# Editing a minibinder against a Brevundimonas HicB family protein

A lone histidine marks this site on the HicB family protein from Brevundimonas sp. It projects from a helix beside an exposed strand edge, with acidic side chains scattered around both. The starting design, a 93-residue minibinder, pairs its first strand with that edge and lays its second helix across the neighboring sheet.

Target sequence: MSTVVYVAIVEGSETEGYSAFFPDLPGCVTASDSMVELIADARDALALHLEGMIEDGDILPPPSVLEAIPHDPEVTEIGRLLVDAEIEDAPVRVNISIGAGLLKRVDTAAQVRGMTRSGLLAEAARQFMGRAVDGPGLREAPPAGFSED

Starting binder: MRLFRSLVERYPDMTEDEAQRLLARAIREARREAKREVEREGREEDFPELARELEREIRAFVARLRAQGVKPRFTVALKLGDHDIRLRFPPPR

The two are predicted to dock like this:
Amino acid sequence: MSTVVYVAIVEGSETEGYSAFFPDLPGCVTASDSMVELIADARDALALHLEGMIEDGDILPPPSVLEAIPHDPEVTEIGRLLVDAEIEDAPVRVNISIGAGLLKRVDTAAQVRGMTRSGLLAEAARQFMGRAVDGPGLREAPPAGFSED
Amino acid sequence: MRLFRSLVERYPDMTEDEAQRLLARAIREARREAKREVEREGREEDFPELARELEREIRAFVARLRAQGVKPRFTVALKLGDHDIRLRFPPPR
Repeated sequence: MSTVVYVAIVEGSETEGYSAFFPDLPGCVTASDSMVELIADARDALALHLEGMIEDGDILPPPSVLEAIPHDPEVTEIGRLLVDAEIEDAPVRVNISIGAGLLKRVDTAAQVRGMTRSGLLAEAARQFMGRAVDGPGLREAPPAGFSED
Repeated sequence: MRLFRSLVERYPDMTEDEAQRLLARAIREARREAKREVEREGREEDFPELARELEREIRAFVARLRAQGVKPRFTVALKLGDHDIRLRFPPPR
């Protein structure tokens, strides 16, 4: 589990309502009537966005340094929020050895499903381990070749 | 919401950056308009229908952008009445 912090740009007012978006995470947006709600909703939006990136095997963009984010003259910015999220599955670069034929099948399956190689491998690992812990496999989800059926 | 339709009509070649800037404002304005309408008429029971309408409009807006080749990841999290609107594109598997 690790904490990441991204900057959100805030627009709006108490009377018109607030919205926020994350320059480092295009397409991550939220809106609320009060700043208290905006902070909570911004955390929810950030968590959901990062979860989706992790599920797809995307590398998380590095958070920008607060002062390095330029002011956009088309955005009536009233302030900036530092929004944190807890992530456990942030992509980590690893080296593995895998059979060439199996890897080809992995890549083909990933392409069919609209996933990256890393995303498919991570999902397969999650499902296999989930059967050993939470799923139908909790009672009998053996590692391949080790279960001695 | 007519606001999302107007954005697509005004910006037929919208870039990812333009979509990000306009989406946040459009969502805030649509949500505020829905709340004001309910509060003006005192019809709290309309929030579920308005929430579904807002979700539908956001989905249509994103679908149009993706059809035009603009394929950013979109994540929307907000509240309207007692409803949480939580949308992610591409959708969860």

All structures here are computed, so every effect on binding is a prediction rather than a measurement. Each step edits the incumbent, the best design so far.

## Step 1: L78Y and L87F

What L78Y and L87F produce is essentially unaltered predicted binding. On binder strand 1, tyrosine 78 rests against target A31 just as leucine does. On strand 2, either residue at 87 only grazes target L48. The rings find no new partners, and the starting design stays.

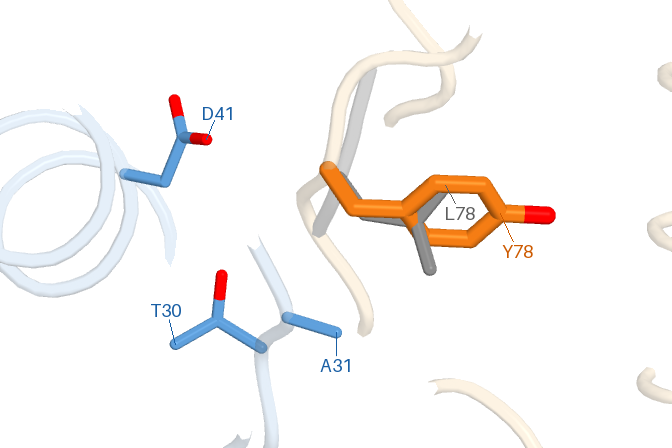
L78Y near target T30, A31 and D41, with the old side chain gray, the new one orange and target residues blue. The close-ups each come from a single predicted structure, whose polar contacts are dashed; the text counts only contacts that most of the models share.

## Step 2: L23V and R31Q

Were the binder to take on L23V and R31Q, the expected result would be little change in binding. Both sit on helix 2. The shorter valine nearly loses touch with target V29, while glutamine trades a salt bridge to target D33 for hydrogen bonds to D33 and the S32 backbone. These may compensate for the lost charge. Neither edit is kept.

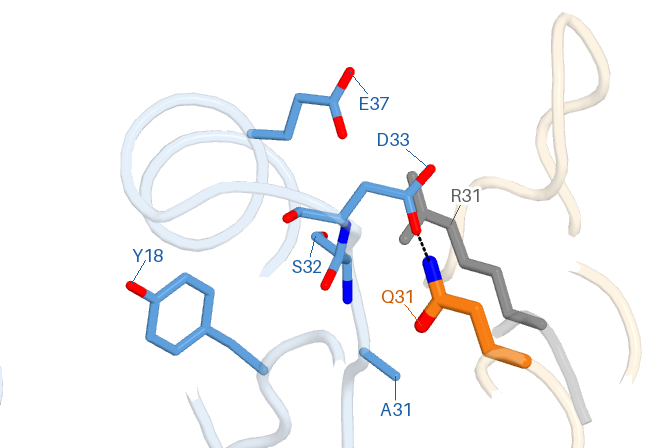
R31Q among target Y18, A31, S32, D33 and E37.

## Step 3: I27V and R32D

The computed effect of I27V with R32D on binding is roughly null. Binder position 27 gives up faint contact with target V29 and A31. Aspartate 32 loses arginine's hydrogen bond to the target T15 backbone and only brushes E16. Tolerance of a charge reversal suggests that this arginine contributes little. The incumbent stands.

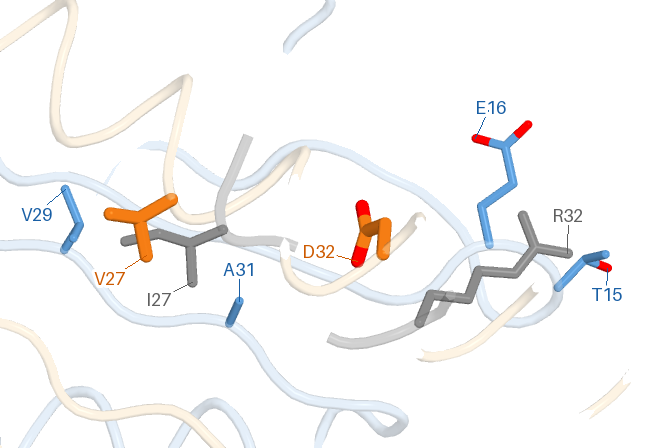
R32D and I27V with target T15, E16, V29 and A31.

## Step 4: A24D and L87I

A24D with L87I versus the incumbent, in predicted binding: a tie. On helix 2, alanine 24 lies against target F21 and V29, whereas aspartate meets G27 and hydrogen bonds to its backbone. Isoleucine 87 makes no lasting contact, and binder A77 parts from target A45. The new bond may offset the lost packing. Both edits are set aside.

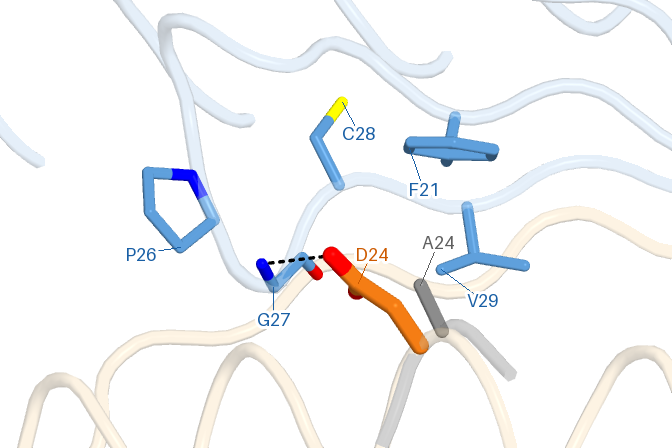
A24D near target F21, G27 and V29, with the old binder laid onto the new pose.

## Step 5: I27Y and L87I

The I27Y, L87I variant is modelled as a worse binder than the incumbent and is dropped. Tyrosine 27 settles onto target V29, which isoleucine only skims, while position 87 again loses its slight touch on target L48. L87I is tolerated in step 4, so suspicion falls on the bulky tyrosine, but the contacts do not explain the loss.

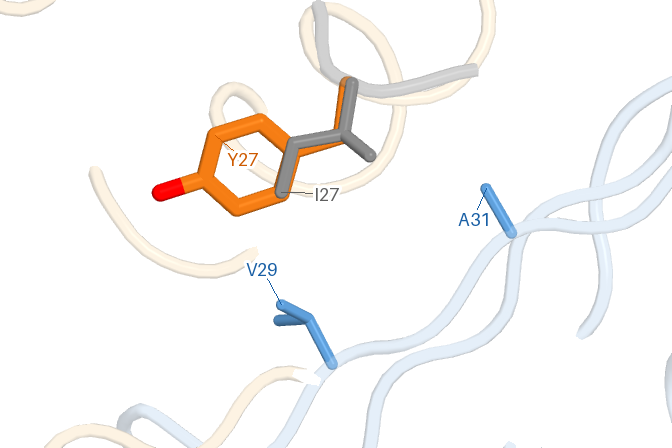
I27Y beside target V29 and A31.

## Step 6: R32V and F74L

R32V and F74L together produce about the same predicted binding. Valine 32 still lies against target E16 but cannot hydrogen bond to T15 as arginine does. On strand 1, leucine 74 covers target G27 in place of phenylalanine, so a ring seems unnecessary there. The starting design remains the incumbent.

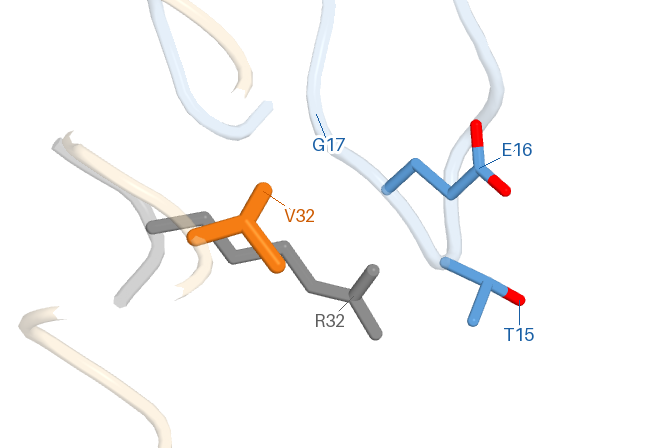
R32V beside target T15, E16 and G17.

## Step 7: Q20E and A24R

With Q20E and A24R in the binder, the predicted result is an improvement in binding. Arginine 24 keeps alanine's packing against target F21 and V29 and adds a salt bridge to E11. Its long stem and charged tip plausibly suit a nonpolar patch bordered by an acid. A helical turn away, glutamate 20 lies against target G27, giving up glutamine's contacts with F21, P26 and the F22 backbone.

Elsewhere, binder R32 gains a salt bridge to target E16, and binder R93 meets target E55. Neither edit is tested alone, so they share the credit, and both enter the new incumbent.

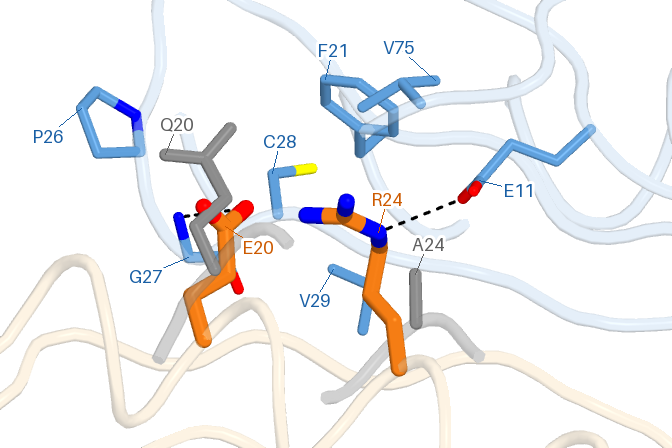
Q20E and A24R with target E11, F21, P26, G27 and V29.

## Step 8: R28Y and R93K

The entry for R28Y with R93K lists its predicted effect on binding as unfavorable. In the incumbent, arginine 28 on helix 2 forms a salt bridge with target E11 and a hydrogen bond with S19. Tyrosine instead touches target G12 and S19 and hydrogen bonds to E16. Terminal residue 93 exchanges packing against target E55 for a bridge to D56.

Binder K35 and R86 also lose bridges to target D33 and D41, respectively. Reduced charge pairing is a likely cause, and the pair is discarded.

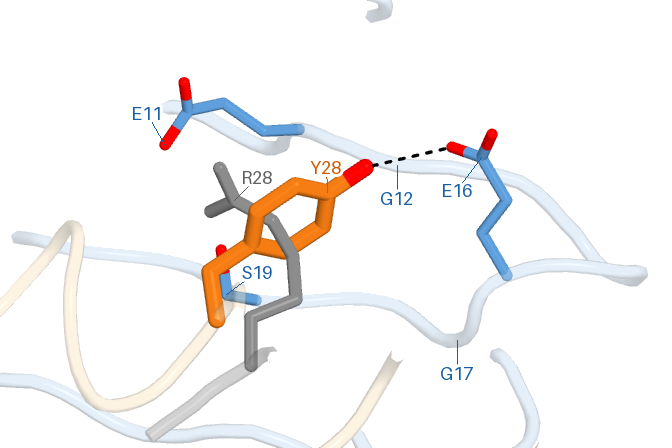
R28Y among target E11, G12, E16 and S19.

## Step 9: R24Q and R86K

R24Q with R86K versus the incumbent, in modelled binding: advantage to the incumbent, which stays. Glutamine 24 retains target F21 and V29 and bonds to the G27 backbone, but the E11 salt bridge disappears. On strand 2, lysine 86 holds target D44 while losing arginine's reach to D41 and L48. Binder R21 and R32 lose bridges too. The result fits a role for positive charge at 24, though the edits cannot be separated.

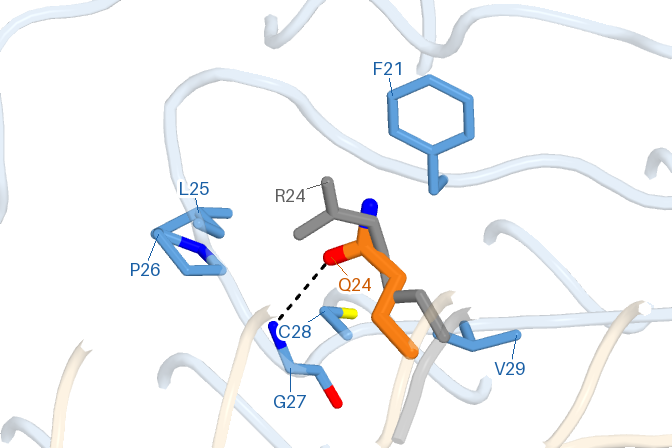
R24Q near target F21, G27 and V29, with the old binder superimposed on the new pose.

## Step 10: E20L and K79M

The E20L, K79M variant is a worse predicted binder than the incumbent. Leucine 20 keeps contact with target G27 and adds P26. On strand 1, lysine 79 lies along target E37 and pairs with D41, whereas methionine offers only a backbone hydrogen bond to target A31. Binder R21 also loses its bridge to target E74. Removing a positive charge beside acids may be the cost. Neither edit goes forward.

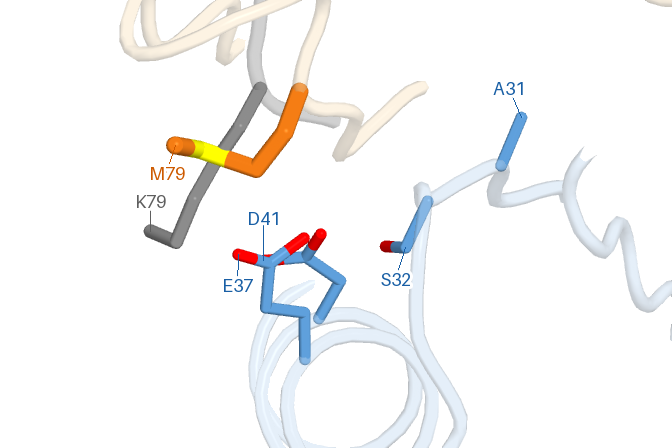
K79M with target A31, S32, E37 and D41.

## Step 11: R73K and R93N

What R73K and R93N produce is weaker computed binding. From the loop before strand 1, arginine 73 lies across target H49 and M53, bonds to the G52 backbone and pairs with D56 and D58. Lysine keeps only the D58 bridge, suggesting that arginine's broad, flat tip supplies more than charge. Asparagine 93 also lets go of target E55, so the blame is uncertain. The incumbent is unchanged.

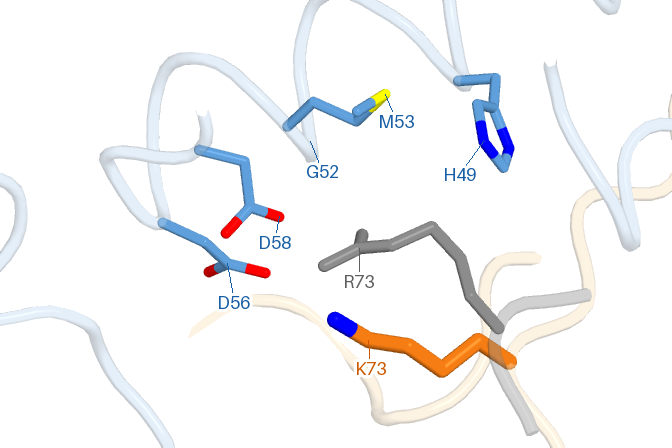
R73K beside target H49, G52, M53, D56 and D58.

## Step 12: R31K and L78M

Were the binder to adopt R31K and L78M, the expected result would be improved binding. Lysine 31 leaves target A31, keeps S32 and the D33 salt bridge, and adds a bridge to E37. Methionine 78 sits against target A31 as leucine does.

Nearby, binder L23 gains contact with target V29, and binder I27 with target T30 and A31, although binder T75, V76 and R86 shed some contacts. Better charge pairing and a closer-seated helix may explain the gain. Both edits join the incumbent.

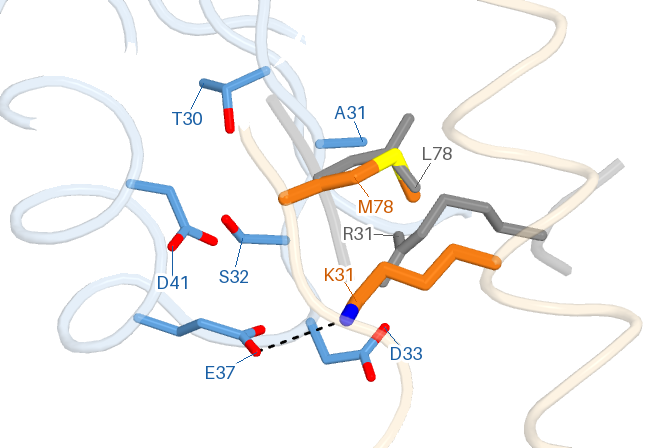
R31K and L78M with target A31, S32, D33 and E37.

## Step 13: R66Y and P90K

For R66Y with P90K, the predicted effect on binding is unfavorable. Position 66 on helix 3 has no stable target contact either way. Lysine 90 forms a salt bridge with target D56, which proline scarcely reaches, while binder R21 loses its bridge to target E74. The contacts give no clear explanation, though proline may help shape its loop. The edits are dropped.

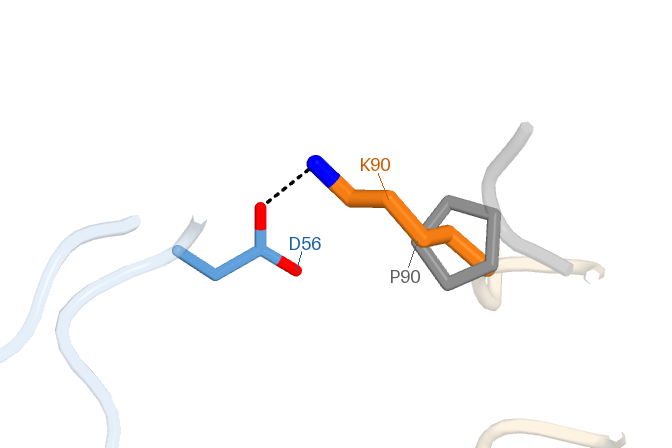
P90K beside target D56.

## Step 14: L23I and R88L

L23I with R88L versus the incumbent: predicted binding favors the incumbent, which is retained. Isoleucine 23 loosens leucine's contact with target V29. On strand 2, leucine 88 keeps target L48 but gives up G52 and arginine's bridges to E51 and E55. Binder K31 also loses its bridge to target E37. A purely nonpolar residue probably serves this acidic helix poorly, though either edit could contribute.

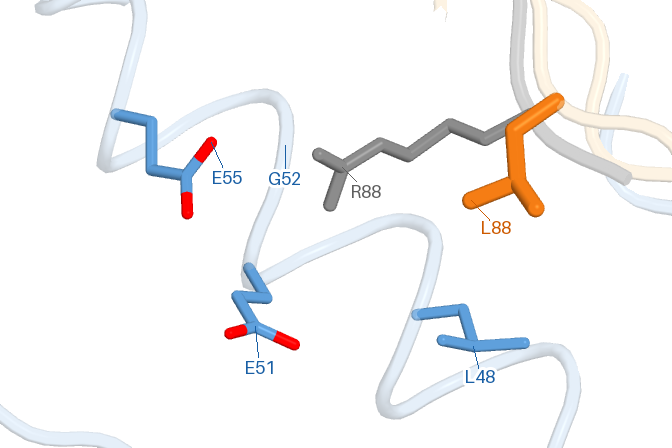
R88L facing target L48, E51, G52 and E55.

## Step 15: T75L and R88K

The T75L, R88K variant is predicted to be a far worse binder than the incumbent. Threonine 75 pairs its backbone with target G27 and V29, nestles against A45, L48 and H49, and hydrogen bonds to that histidine. Leucine retains only packing against H49. Lysine 88 leaves all of arginine's partners for target D56, the pose shifts, and binder E20 loses target G27.

A larger side chain lacking the hydroxyl may pry the paired strands apart, but R88K could share responsibility. Neither edit is kept.

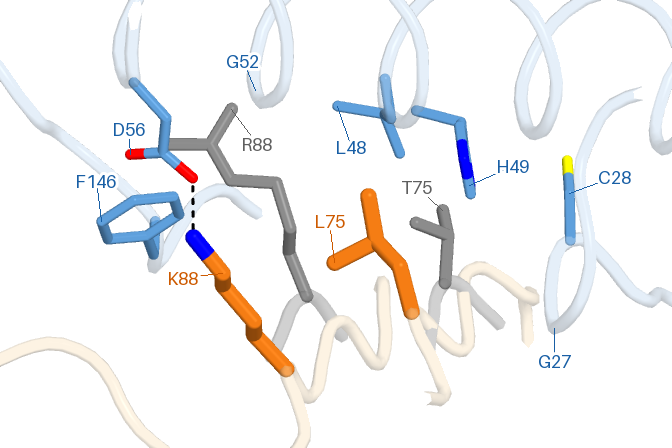
T75L and R88K with target G27, L48, H49, G52 and D56.

## The resulting design and what the target wants

The best design is the incumbent from step 12. It carries Q20E, A24R, R31K and L78M, and its predicted binding is far better than the starting design's, with a confidently modelled interface.

Final binder: MRLFRSLVERYPDMTEDEAERLLRRAIREAKREAKREVEREGREEDFPELARELEREIRAFVARLRAQGVKPRFTVAMKLGDHDIRLRFPPPR

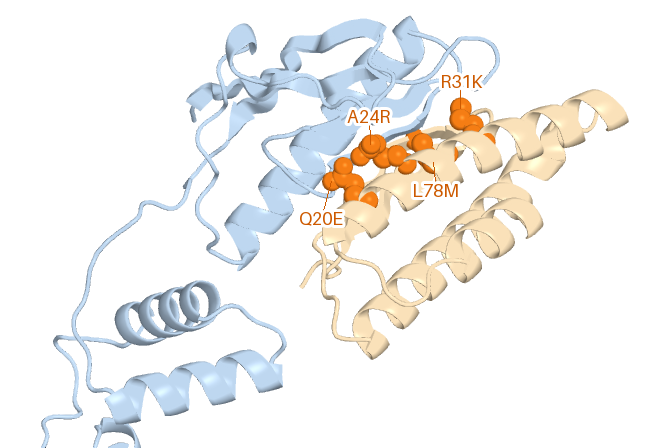
The final complex, with the target pale blue, the binder pale orange and side chains that differ from the start as orange spheres.

The predictions favor a binder that extends the target's sheet through the backbone of positions 75 and 77, with a small hydroxyl-bearing threonine at 75 beside target H49. Aliphatic side chains at binder 23, 27 and 78 cover target V29 through A31.

Around this core, they favor positive side chains that reach particular acids. On the binder's helix, these are arginine 24 toward target E11 and lysine 31 toward target D33 and E37, introduced alongside glutamate 20 and methionine 78, respectively. Along the strands and adjoining loop, binder R73 meets target D56 and D58, binder K79 meets target D41, binder R86 meets target D44, and binder R88 meets target E51 and E55. Arginine also appears preferable at binder 28, while 32, 74 and 87 seem tolerant.

Because the edits come in pairs, these preferences are inferences. The predictions argue against added bulk at binder 27 or 75, against neutralizing 24, 28, 79 or 88, and against assuming that lysine and arginine are interchangeable.